Q: The target is the bacteriophage Gp15 protein from Oscillospiraceae: MSYRIPHALEVGGRSWDIRTEYRTILNIISRLQDESKHPQVRVFVALSLFYVDFAAMPQTLYEEAADQMMWFIACGEEDDGRPSPKLIYWDYDANMIASDINKVAGREIRGAEPLHWWTFIGLYCAIGEGQLSAVVSIRDKLARGKKLEKWEQEFLSRNKRKVIPKKKRTAEEQAEVDRINALIDGR

The starting design is a 64-residue minibinder: MESKYEKFYKKYLEYEKEVDKIWDKIDELYKEAEEKGEDPFKVLIDFAIIINKGFDEAFKILYE

Where do they meet?

A: The binder's first helix runs past the target's Arg23, Arg31, Lys37 and His38. Its second covers a largely hydrophobic patch around target Val41, Phe44, Val45 and Leu49. Every structure and binding effect discussed here is computed, not measured.

Q: With the starting design as the baseline, is L44Q predicted to bind tighter, looser or the same?

A: Looser. Leu44, in the binder's second helix, rests against target Gln40, Val41 and Phe44; glutamine reaches only Phe44. Its long, polar side chain may suit this patch poorly.

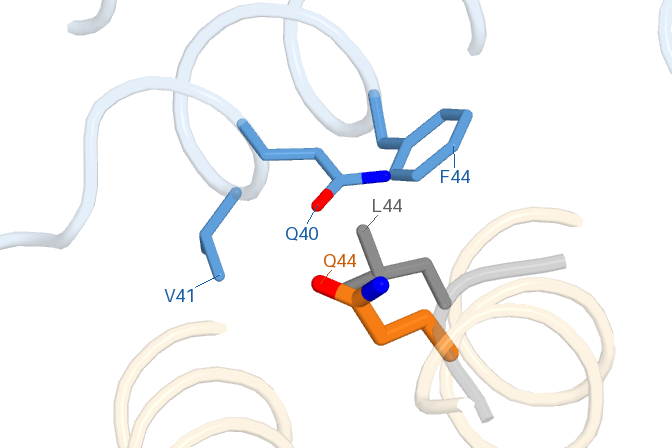
L44Q beside target Gln40, Val41 and Phe44, with the old side chain gray, the new one orange and target residues blue. Only one of the repeated predictions is pictured each time, with dashes for its possible hydrogen bonds; some don't hold up in repeat predictions, and the text doesn't count them.

Q: Is I51L a predicted gain, loss or neutral change?

A: Roughly neutral, so the baseline stays. Ile51, also in the second helix, touches target Val45 and Ser48. Leucine keeps only Val45, but its similar size and hydrophobicity probably make it an adequate substitute.

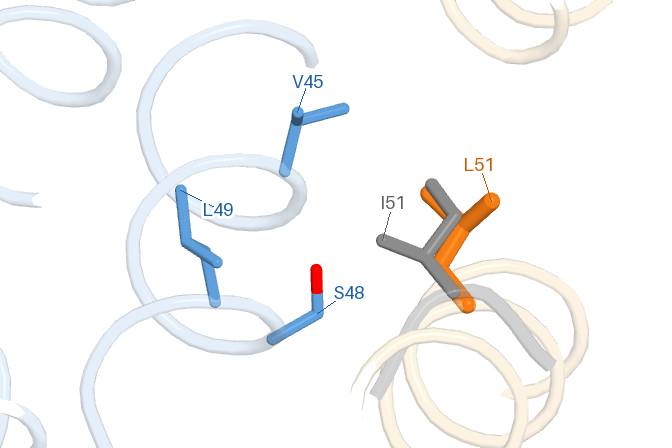
I51L near target Val45, Ser48 and Leu49.

Q: Which direction does predicted binding move with I51R?

A: Sharply downward. Arginine trades target Val45 and Ser48 for Leu49, and neighboring binder Asn52 loses its hydrogen bonds to the backbone of target Ser48 and Tyr51. A bulky charge in this nonpolar spot likely disrupts the local fit.

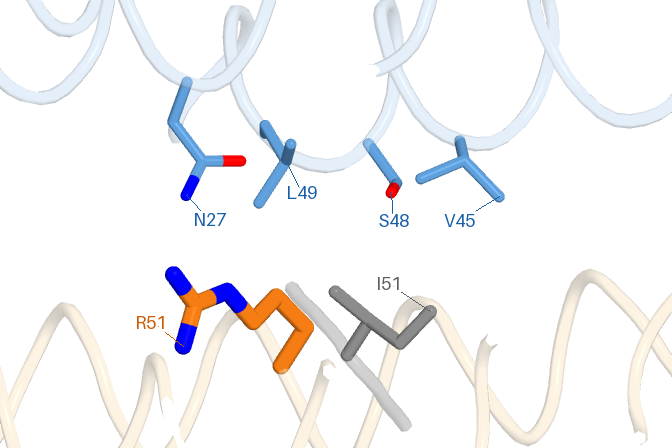
I51R with target Asn27, Val45, Ser48 and Leu49.

Q: What is the predicted verdict on D27S?

A: Much looser. Asp27, in the binder's first helix, lies against target Lys37 and hydrogen-bonds to the backbone of His38. Serine keeps the contact but loses the bond, suggesting that aspartate's reach and charge matter here.

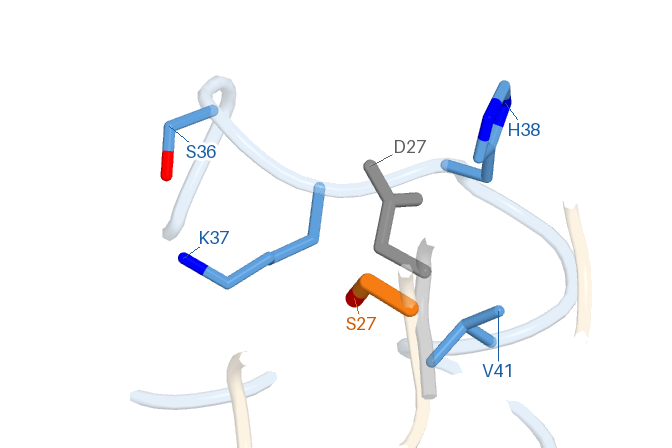
D27S near target Ser36, Lys37, His38 and Val41.

Q: How would you label the Y12R/D27P/F59L mutant?

A: A large predicted loss. In the baseline, binder Tyr12 meets target Thr24 and Asn27, Asp27 bonds to His38, and Phe59 lies against Arg19. The mutant has no reliable placement on the target. Proline may distort the first helix, but the mutations' effects cannot be separated.

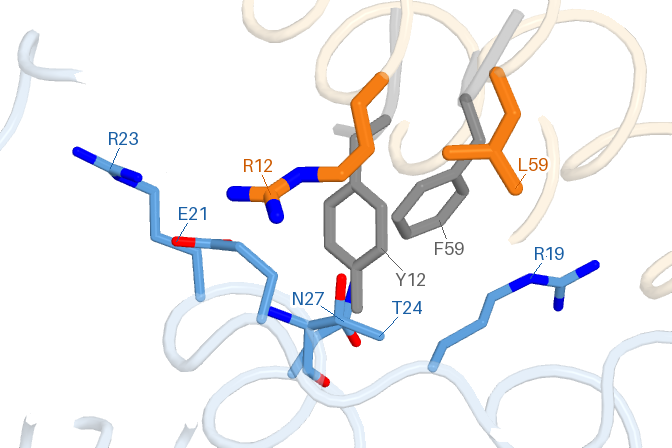
Y12R and F59L with target Arg19, Glu21, Arg23, Thr24 and Asn27.

Q: Which way does V19P/E34N/L62I move binding?

A: Far downward in the prediction, with no trustworthy bound arrangement. In the baseline, binder Val19 contacts target Arg31, Glu34 grazes His38, and Leu62 meets Pro114. Again a proline enters the first helix, where it cannot donate a backbone hydrogen bond, though it is only one suspect.

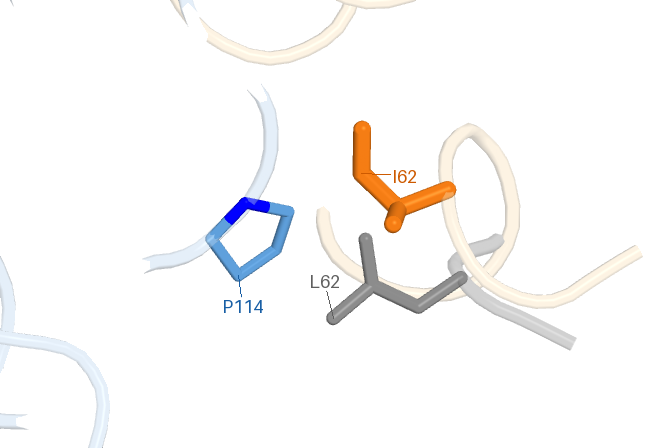
L62I beside target Pro114.

Q: Tighter, looser or the same with L44T?

A: Predicted tighter, and this becomes the baseline. Threonine gives up leucine's contacts with target Gln40 and Val41 and only skims Phe44. Meanwhile binder Ile26 reaches Phe44, Lys31 meets His38, and Glu34 hydrogen-bonds to His38. Being shorter than leucine or glutamine, threonine may let its neighbors settle closer, although some other contacts are lost.

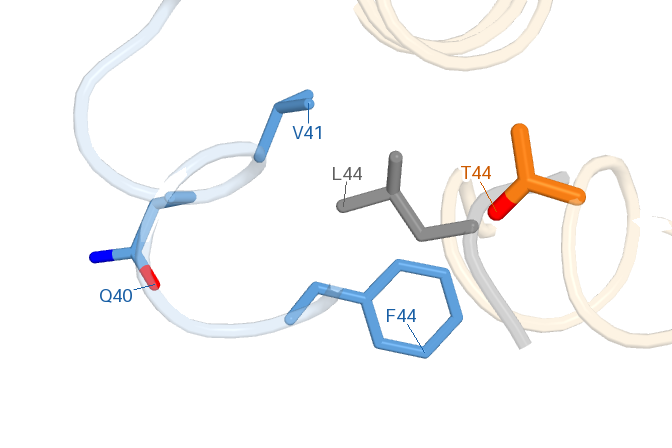
L44T beside target Gln40, Val41 and Phe44.

Q: Gain, loss or neutral for D27R/E34Q/F55Q?

A: A large predicted loss. Binder Asp27 and Glu34 both hydrogen-bond to target His38 in the baseline, while Phe55 covers Leu49. The mutant's position is too uncertain to assign new contacts. Placing arginine near target Lys37 and making a hydrophobic contact polar could both contribute.

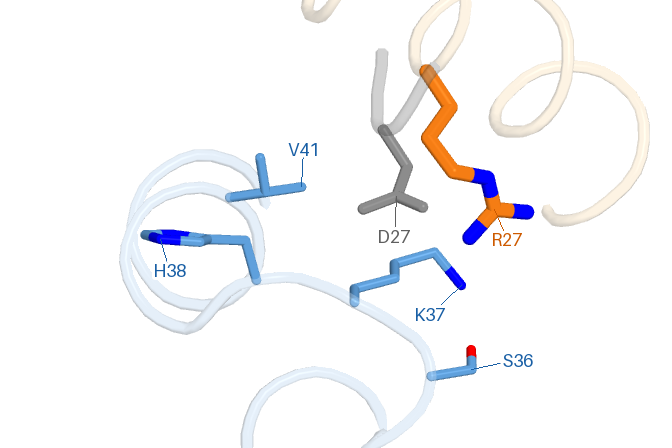
D27R near target Ser36, Lys37, His38 and Val41.

Q: Where does binding go with F8K?

A: Steeply downward, as modelled. Phe8, early in the binder's first helix, only brushes target Arg23, and lysine makes no lasting contact. Nearby binder Tyr12 loses its hydrogen bonds to the backbone of target Arg23 and Thr24. The ring may support that region, or lysine may repel Arg23.

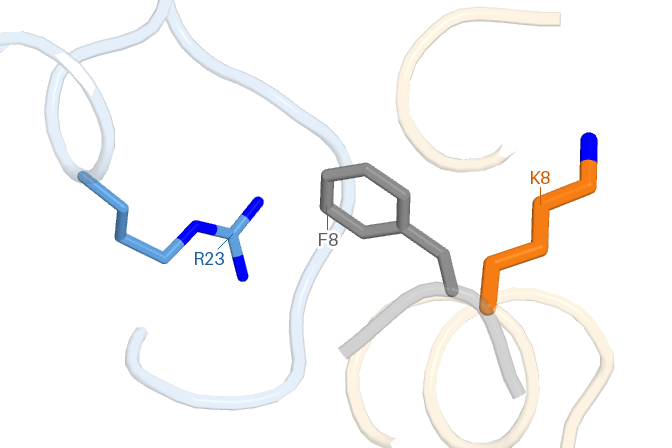
F8K beside target Arg23.

Q: Your verdict on E6Q?

A: About the same predicted binding, so the baseline stands. Near the binder's N-terminus, glutamate and glutamine alike just graze target Gly111. The charge seems unimportant at this edge.

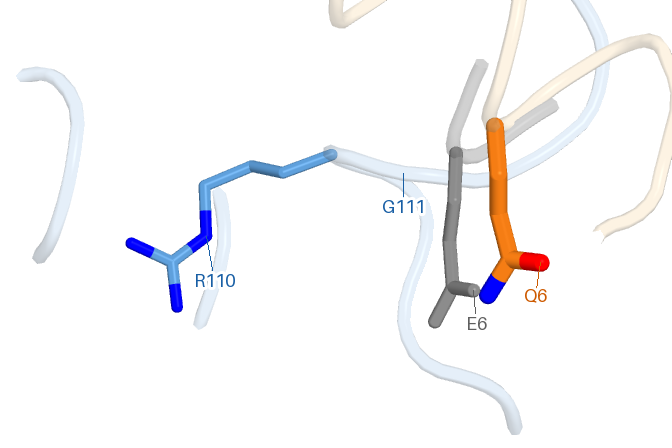
E6Q near target Arg110 and Gly111.

Q: What label does W23D/Y30N/I49E get?

A: A large predicted loss. In the baseline, binder Trp23 sits among target Arg31, Asp34, Lys37, Arg42 and Val45; Tyr30 covers His38, Gln40 and Val41; and Ile49 meets Ala55. The mutant finds no convincing position. Replacing all these with polar side chains probably removes too much packing, though no single mutation can be blamed.

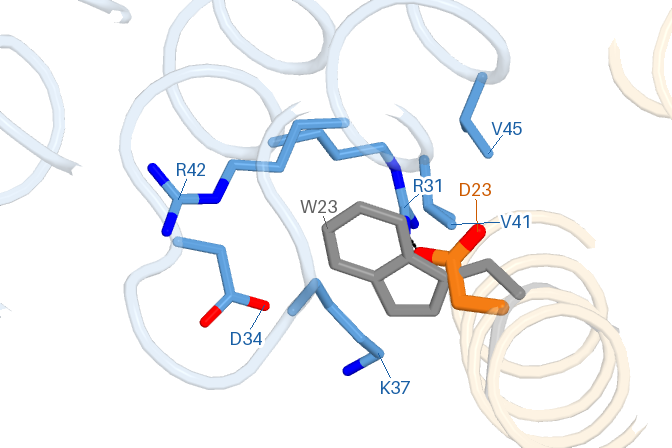
W23D among target Arg31, Asp34, Lys37, Val41, Arg42 and Val45.

Q: Which direction does V19T/K31I/D39N take binding?

A: Upward in the prediction, making this the new baseline. Binder positions 19 and 31, in the first helix, still touch target Arg31 and His38 respectively, and loop position 39 still hydrogen-bonds to Gln59. These unchanged contacts do not explain the gain or show which mutation provides it.

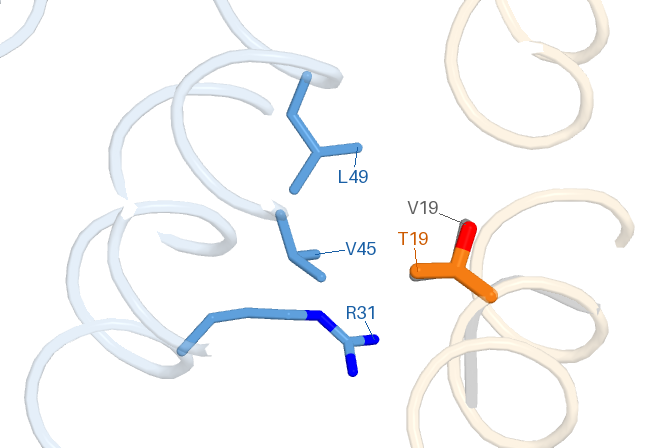
V19T with target Arg31, Val45 and Leu49.

Q: Does W23F come out tighter, looser or the same?

A: Predicted looser. The smaller ring keeps target Arg31, Lys37 and Val45, adds Val41 and Arg42, and loses Asp34. Farther off, binder Asn52 loses its packing against target Ser48 and Phe54. Tryptophan's broader ring may seat the helices better.

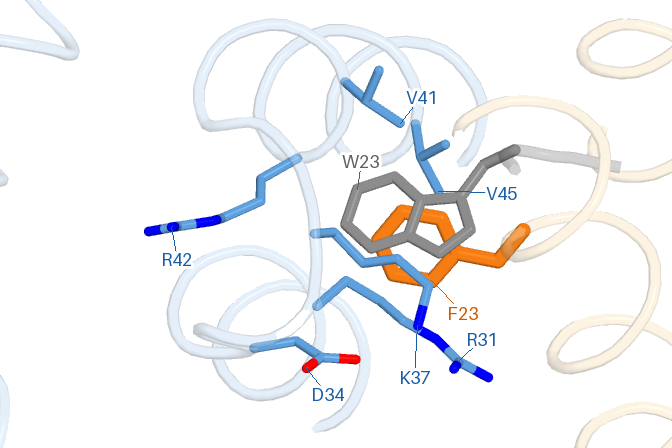
W23F among target Arg31, Asp34, Lys37, Val41, Arg42 and Val45.

Q: Is Y30F a gain, a loss or neutral?

A: Essentially neutral in the prediction, and the baseline keeps tyrosine. Either ring at this first-helix position covers target His38, Gln40 and Val41, so the hydroxyl appears dispensable.

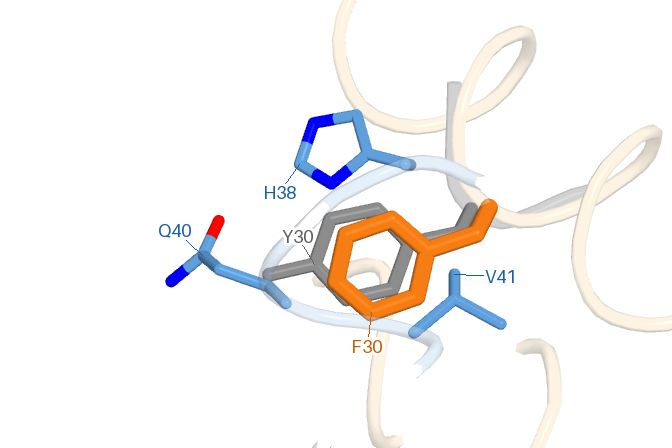
Y30F against target His38, Gln40 and Val41.

Q: Which way does binding move with Y5F/Y9F/D24L?

A: Downward, as computed, and the binder shifts on the target. Along its first helix, position 5 exchanges target Ala112, Glu113 and Pro114 for Gly111, while position 9 keeps Arg110 but exchanges Arg23 for Gly111. Leucine at 24 cannot form aspartate's salt bridge to target Lys37. Any of these could contribute.

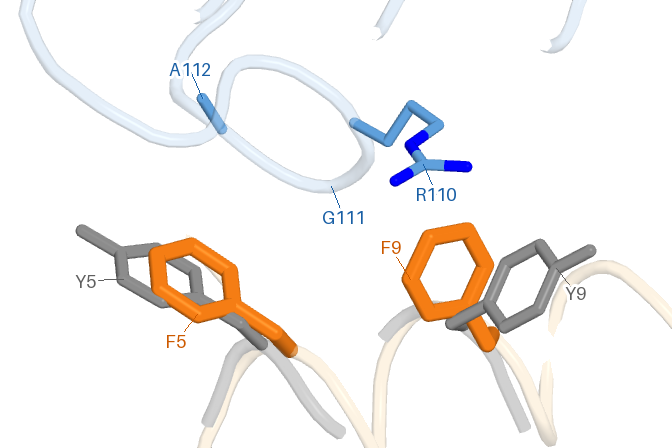
Y5F and Y9F near target Arg110, Gly111 and Ala112, with the old binder overlaid on the new pose.

Q: Which design is best overall?

A: The V19T/K31I/D39N/L44T mutant, which has a confidently modelled interface and is predicted to bind better than the start: MESKYEKFYKKYLEYEKETDKIWDKIDELYIEAEEKGENPFKVTIDFAIIINKGFDEAFKILYE

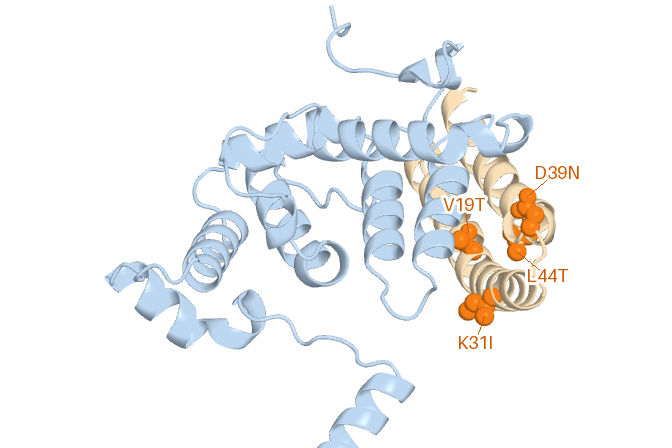
The final complex, with the target pale blue, the binder pale orange and side chains that differ from the start as orange spheres.

Q: What does this target want from a binder?

A: The predictions favor aspartate at binder position 27, bonding to the target's His38 backbone, and tryptophan over phenylalanine at 23. They favor a hydrophobic side chain at 51 beside target Val45, phenylalanine over lysine at 8, and threonine over leucine or glutamine at 44. Either tyrosine or phenylalanine serves at 30.

The best model also retains binder Asn52's bonds to the target backbone, and salt bridges from binder Asp20, Asp24 and Asp56 to target Arg31, Lys37 and Arg19, though none of these is tested alone.

The clearest things to avoid are a positive charge at binder position 8 or 51 and serine at 27. With less certainty, because they appear only in combinations, the predictions also discourage proline within the first helix and polar replacements for the main packing residues.